The target was an Smr domain-containing protein from Actinomycetota.

Target sequence: MSEISNKFVVVTITNEDAKVWATGTEKGSKPEKIHVPERHKHLHIKNGPNDHLNKHEDTLTLKFYEEIAESISAASEILLIGHGTGKASSMVHFVQYLERKHPDLGKKIVDALDENLNAMTEPQILALARNWFDHRLV

Starting nanobody, numbered sequentially along the chain: EVQLVESGGGLVQPGRSLTLSCAASGSIADILSMGWYRQAPGKQRELVAAILSSRTRYADSVKGRFTISRDNAKNSIYLQMNSLRPEDTALYYCARLKSGRGNEDYWGQGTQVTVSS

Modelled complex:
Amino acid sequence: MSEISNKFVVVTITNEDAKVWATGTEKGSKPEKIHVPERHKHLHIKNGPNDHLNKHEDTLTLKFYEEIAESISAASEILLIGHGTGKASSMVHFVQYLERKHPDLGKKIVDALDENLNAMTEPQILALARNWFDHRLV
Amino acid sequence: EVQLVESGGGLVQPGRSLTLSCAASGSIADILSMGWYRQAPGKQRELVAAILSSRTRYADSVKGRFTISRDNAKNSIYLQMNSLRPEDTALYYCARLKSGRGNEDYWGQGTQVTVSS
Repeated sequence: MSEISNKFVVVTITNEDAKVWATGTEKGSKPEKIHVPERHKHLHIKNGPNDHLNKHEDTLTLKFYEEIAESISAASEILLIGHGTGKASSMVHFVQYLERKHPDLGKKIVDALDENLNAMTEPQILALARNWFDHRLV
Repeated sequence: EVQLVESGGGLVQPGRSLTLSCAASGSIADILSMGWYRQAPGKQRELVAAILSSRTRYADSVKGRFTISRDNAKNSIYLQMNSLRPEDTALYYCARLKSGRGNEDYWGQGTQVTVSS
């Protein structure tokens, strides 16, 4: 599905979803959208009043990261965009996940941009990515 | 709030080496991107090296001669500068980066590197 070679791939990531532009950053390019799997925390509570584990939240997040990793598995270079700081940063945690579970992909991350995605449209995200590509360090 | 303090600058002859250090006042483990800038008198500040977690990137003018590294346990980043040239003379700063192009949040006072015969 997402097997793309020799491609500059752009990924936006939040706590709830990711967008992957794996076929280019030209105007009008459409992303693949990946969502955190739908499982509510209250289902874990209803499985047992004595169950105090929070591991299902971690499990859903790991499945989400793995779906992103599969979507970008053939990329040559990966640009990440999201909130780049803080304990709740999905971008920080995703980078850490790739470095541990998919080190070959982790090595392909060429930059991570700290941006307020809620304030950006998809055309603005693509323009940012093209501008980054034109002015990148080598 | 993390503060950054650079050290290790000095006067050296061309062809010699220096190691710059940047000590952070707190943890850098959750900071994805950090880098080194330099600014010579009368010139614009330029990003010379960046480190994203473990991946490093360099400006063309220093590639092959400079090496950036980070040690999260010591809350520090370093710049190893080999084969120094007079054009490397500048005030060197470390910073937290928002991107690889130097949209930075933190600066120290810098450390002077002077390469002269």

All structures and binding effects described here came from computation rather than measurement.

## Trial 1: L32W

In CDR1 of the starting design, the first baseline, Leu32 rested against the target's Met91, Val92, Val95 and Ala112. Following L32W, the complex showed greatly impaired predicted binding. No reliable pose emerged; tryptophan was probably too bulky for this hydrophobic patch.

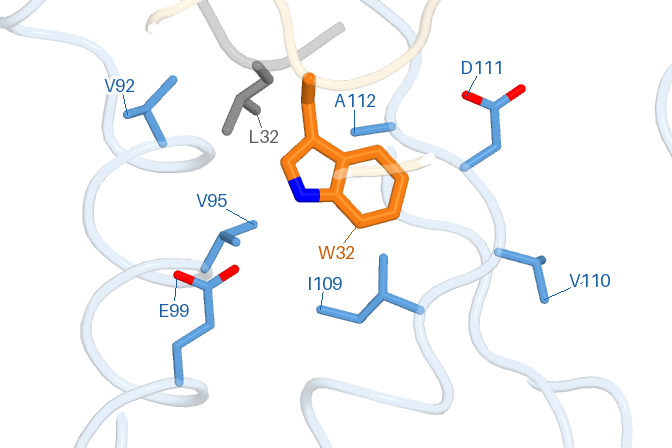
L32W near target Val92, Val95 and Ala112, with the old side chain gray, the new one orange and target residues blue. Only one of the repeated predictions is pictured each time, with dashes for its possible hydrogen bonds; the discussion ignores those that don't recur across predictions.

## Trial 2: D30N

Asp30 in CDR1 only grazed the target's Gly84, Thr85, Val92 and Gln96. D30N was expected to leave binding much as it was, and was not kept. Asn30 brushed target Lys87 and Val92, suggesting that the charge mattered little here.

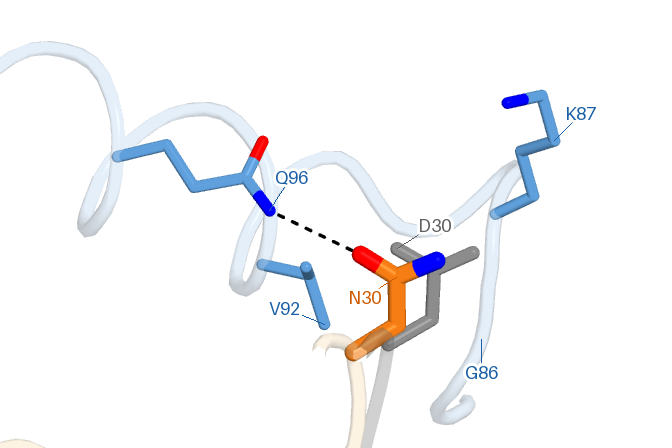
D30N beside target Gly86, Lys87, Val92 and Gln96.

## Trial 3: R57W

Arg57 in CDR2 formed a salt bridge with target Asp111, and both leaned on target Leu137 and hydrogen-bonded to its backbone. The R57W variant's affinity was estimated to be far below the baseline's. Its contacts were uncertain, but a neutral indole could not have preserved the salt bridge.

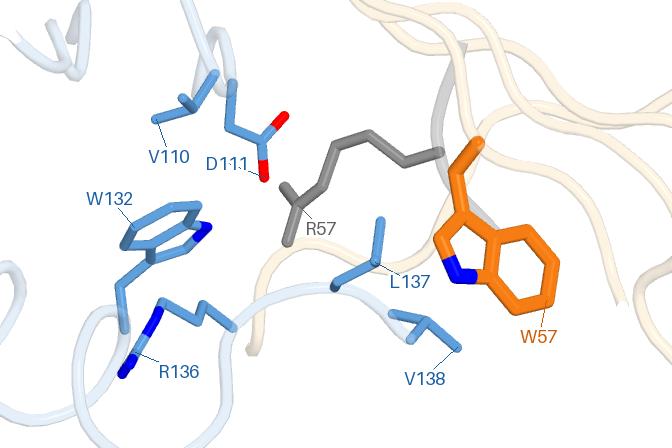
R57W with target Asp111, Trp132 and Leu137.

## Trial 4: R57M

R57M replaced the same partner of target Asp111 and Leu137 with a flexible, uncharged chain. With this swap included, the binder was predicted to underperform the baseline. It could not be placed confidently, and length alone seemed a poor substitute for arginine's charge and hydrogen bonding.

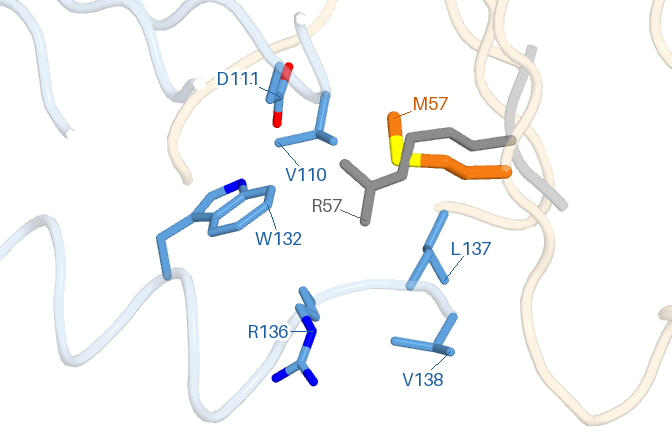
R57M with target Asp111, Arg136 and Leu137.

## Trial 5: L52S

Leu52 in CDR2 lay against the target's Ile109, Asp111 and Ala112. After L52S, modelled binding was severely impaired. No dependable pose was found, and the small, polar serine presumably gave up leucine's packing.

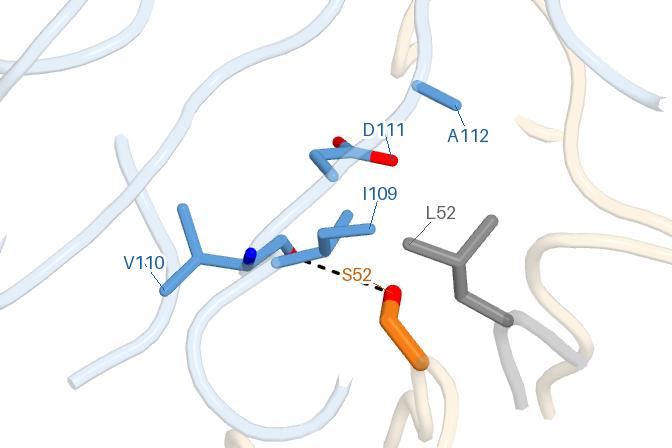
L52S beside target Ile109, Val110, Asp111 and Ala112.

## Trial 6: R55D

Arg55 in CDR2 hydrogen-bonded to the backbone of target Lys107 and contacted target Val110. R55D was expected to weaken binding greatly. The new contacts were unresolved, but aspartate likely lacked both the reach and the hydrogen-bond donors of arginine.

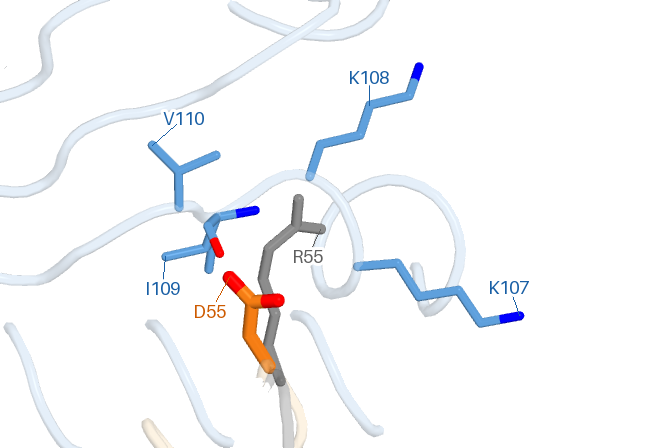
R55D, laid onto the earlier design's pose, near target Lys107 and Val110.

## Trial 7: S99R

Ser99 in CDR3 made only glancing contact with the target's Asp111, Ala112 and Leu113. The S99R variant's estimated affinity was lower than the baseline's. Its placement was uncertain; arginine may have crowded the neighbouring binder residues Lys98 and Gly100, whose backbones hydrogen-bonded to the target.

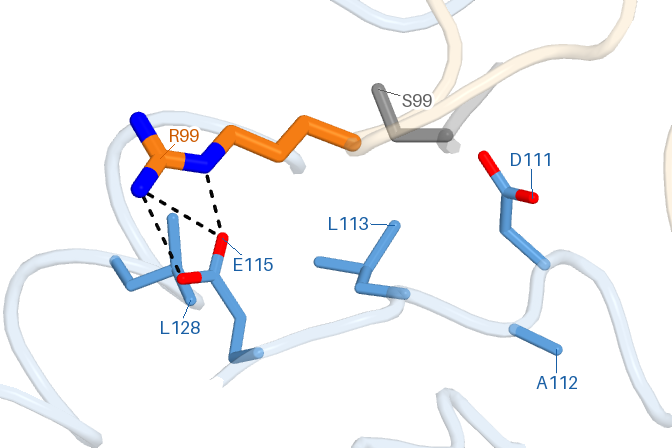
S99R beside target Asp111, Ala112 and Leu113.

## Trial 8: R101L

Arg101 in CDR3 lightly touched the target's Asp111, Leu128, Asn131 and His135. As long as it carried R101L, the binder was predicted to fall short of the baseline. No trustworthy pose resulted, and the faint original contacts did not explain the loss.

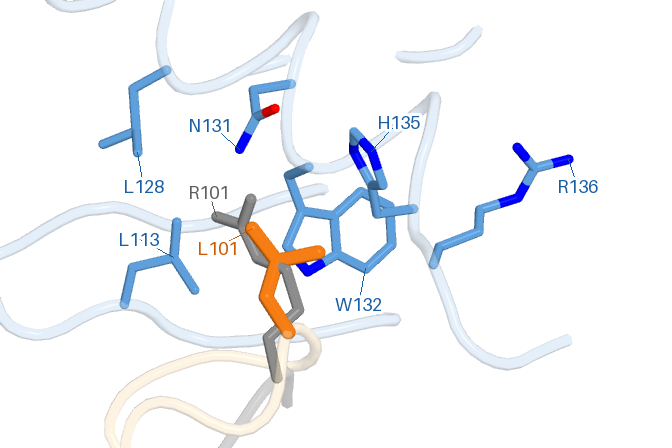
R101L near target Leu128, Asn131, Trp132 and His135.

## Trial 9: S53D

Ser53 in CDR2 hydrogen-bonded to target Glu99. Following S53D, the complex showed much poorer computed binding. Although the geometry was unresolved, repulsion between the new carboxylate and that glutamate was a likely cause.

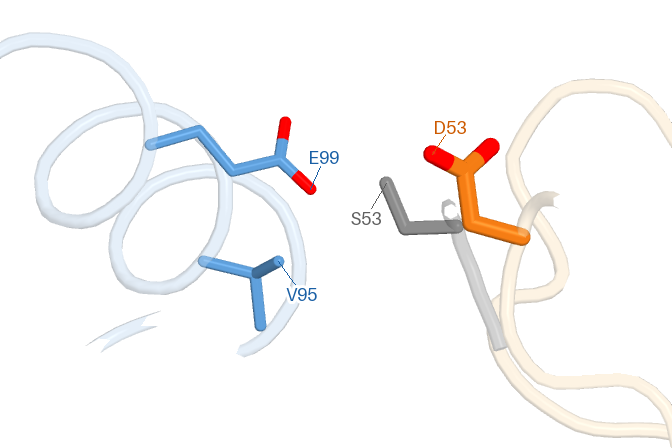
S53D beside target Val95 and Glu99.

## Trial 10: R101S

R101S shortened the CDR3 arginine that skimmed target Asp111, Leu128, Asn131 and His135. The swap was expected to leave binding essentially unchanged, and was not adopted. Ser101 just reached target Asp111 and Trp132. The charge thus appeared dispensable, and leucine's penalty perhaps reflected its branched, nonpolar side chain.

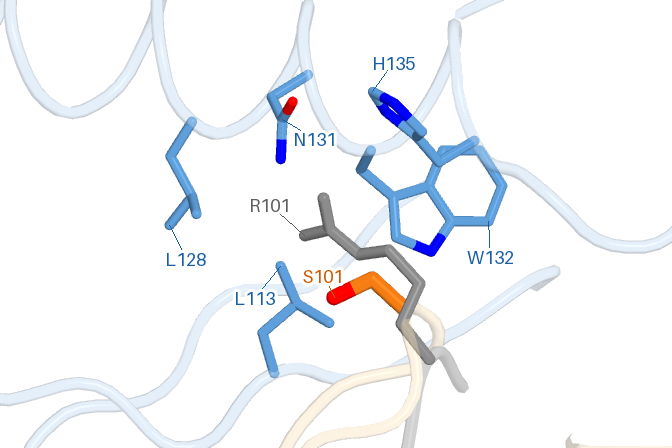
R101S near target Asn131, Trp132 and His135.

## Trial 11: R57A

R57A cut the CDR2 side chain that engaged target Asp111 and Leu137 back to a methyl group. The variant's affinity was estimated to be far lower than the baseline's. No convincing pose emerged. Every replacement tried here removed the charge, a plausible shared cause, while methionine may have lost least by retaining a flexible chain.

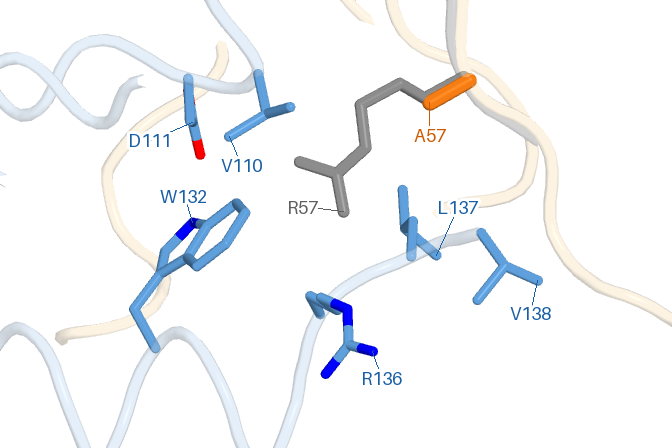
R57A, laid onto the earlier design's pose, near target Asp111 and Leu137.

## Trial 12: L52Y

L52Y put an aromatic ring where the binder's leucine met target Ile109, Asp111 and Ala112. With it, the binder was predicted to trail the baseline. The contacts were uncertain, but tyrosine may have kept some of the packing that serine lost while fitting less well than leucine.

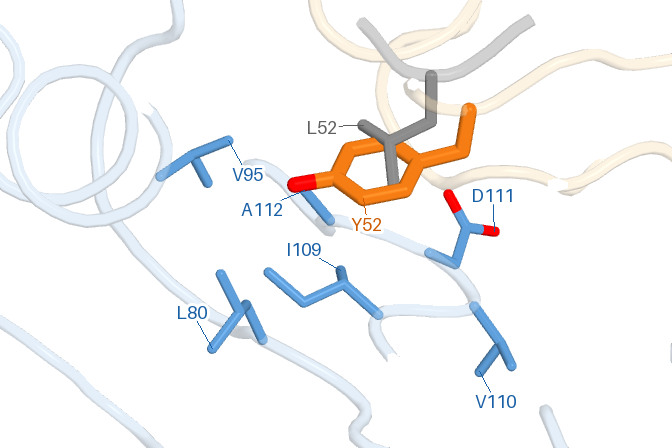
L52Y with target Val95, Ile109, Asp111 and Ala112.

## Trial 13: L52K

L52K introduced a positive charge at the same position, against target Ile109, Asp111 and Ala112. Following this swap, predicted binding fell sharply. No reliable pose was obtained; the cost of burying a charge probably outweighed any attraction to the nearby aspartate.

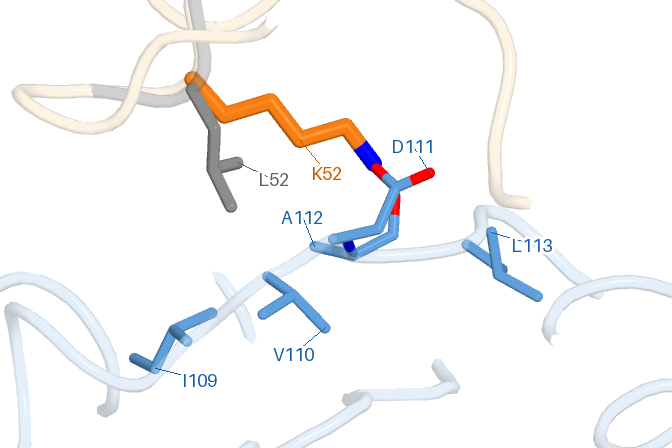
L52K, laid onto the earlier design's pose, near target Ile109, Asp111 and Ala112.

## Trial 14: R55I

R55I replaced the CDR2 arginine that contacted target Val110 and the Lys107 backbone. It was expected to weaken binding. The pose was doubtful, but isoleucine, though unable to make the hydrogen bond, may have preserved more nonpolar contact than aspartate had.

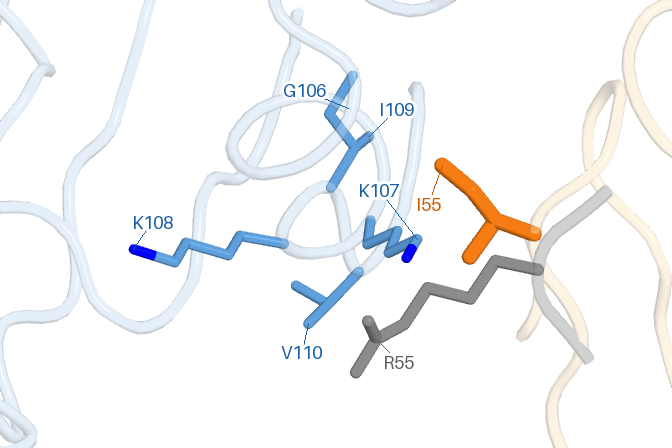
R55I beside target Lys107, Lys108 and Val110.

## Trial 15: S33N

Ser33 in CDR1 scarcely reached target Asp111. The S33N variant's affinity was estimated to be higher than the baseline's, and it became the new baseline. Asn33 hydrogen-bonded to the backbone of target Ala112, its longer amide probably spanning a gap to the strand that serine could not. Elsewhere, binder Arg101 gained a hydrogen bond to the backbone of target Trp132 and packing against Arg136, while binder Leu52 lost its packing with target Ile109.

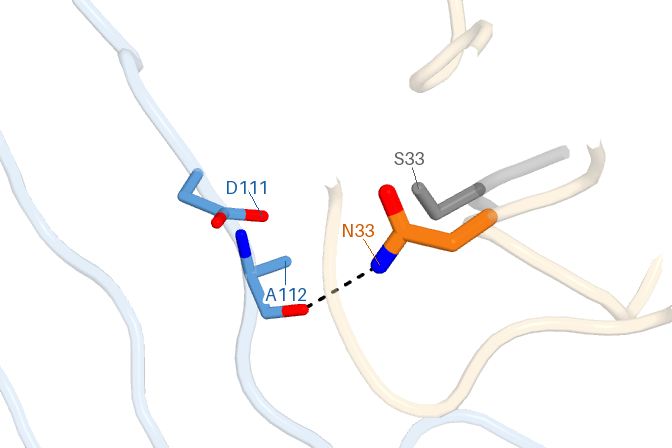
S33N beside target Asp111 and Ala112.

## Trial 16: S53R

On the baseline carrying S33N, S53R replaced the CDR2 serine that hydrogen-bonded to target Glu99. With this swap included, the binder was predicted to outbind the baseline by a wide margin, and the swap was kept. Arg53 formed a salt bridge with target Glu99 and lay against Val95. Charge complementarity was the likely reason, consistent with the opposite result for aspartate.

Binder Arg96 also gained a salt bridge with target Asp114, and binder Asp105 no longer sat close to that like charge. Packing was lost between binder Asp30 and target Lys87, and between binder Leu52 and target Ala112.

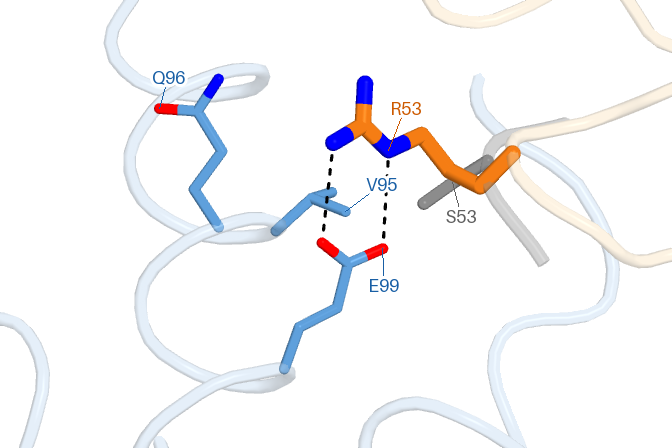
S53R beside target Val95, Gln96 and Glu99.

## The final design and the target's preferences

The best design combined S33N and S53R. It was predicted to bind far better than the start, with moderate confidence in the modelled interface.

Final sequence: EVQLVESGGGLVQPGRSLTLSCAASGSIADILNMGWYRQAPGKQRELVAAILRSRTRYADSVKGRFTISRDNAKNSIYLQMNSLRPEDTALYYCARLKSGRGNEDYWGQGTQVTVSS

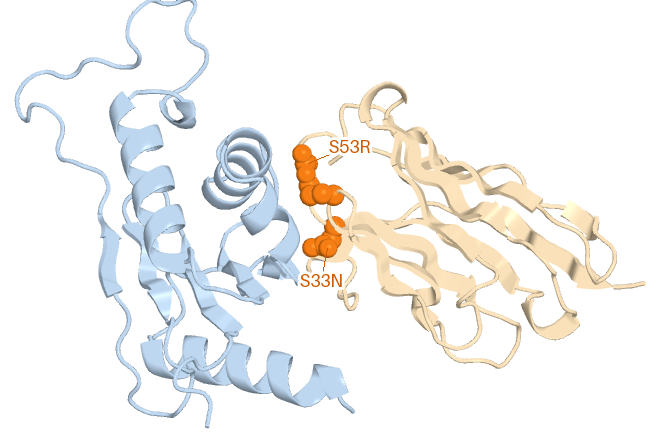
The whole final complex, with the target pale blue, the binder pale orange and the side chains changed by S33N and S53R as orange spheres.

The predictions favored a long, positive side chain at binder position 53, facing target Glu99 and Val95, and an amide at position 33 to reach the backbone of target Ala112. Leucine was preferred at position 32, on the target's Met91, Val92 and Val95, and at position 52, against target Asp111. Arginine was best at positions 55 and 57 in the starting design, although in the final model Arg55 kept only its packing with target Val110, and Arg57 was no longer among the interface contacts.

CDR3 supplied much of the remaining interface. Its Arg96 and Lys98 engaged target Asp114, and its Gly100 engaged target Asp111, though none of these was varied. Binder Arg101 finished against target Trp132, His135 and Arg136; serine had been tolerated there before these closer contacts formed, as had asparagine at position 30.

The predictions argued against aspartate at binder positions 53 or 55, isoleucine at 55, uncharged residues at 57, added bulk at 32 or 99, leucine at 101, and small polar, aromatic or positively charged replacements for Leu52.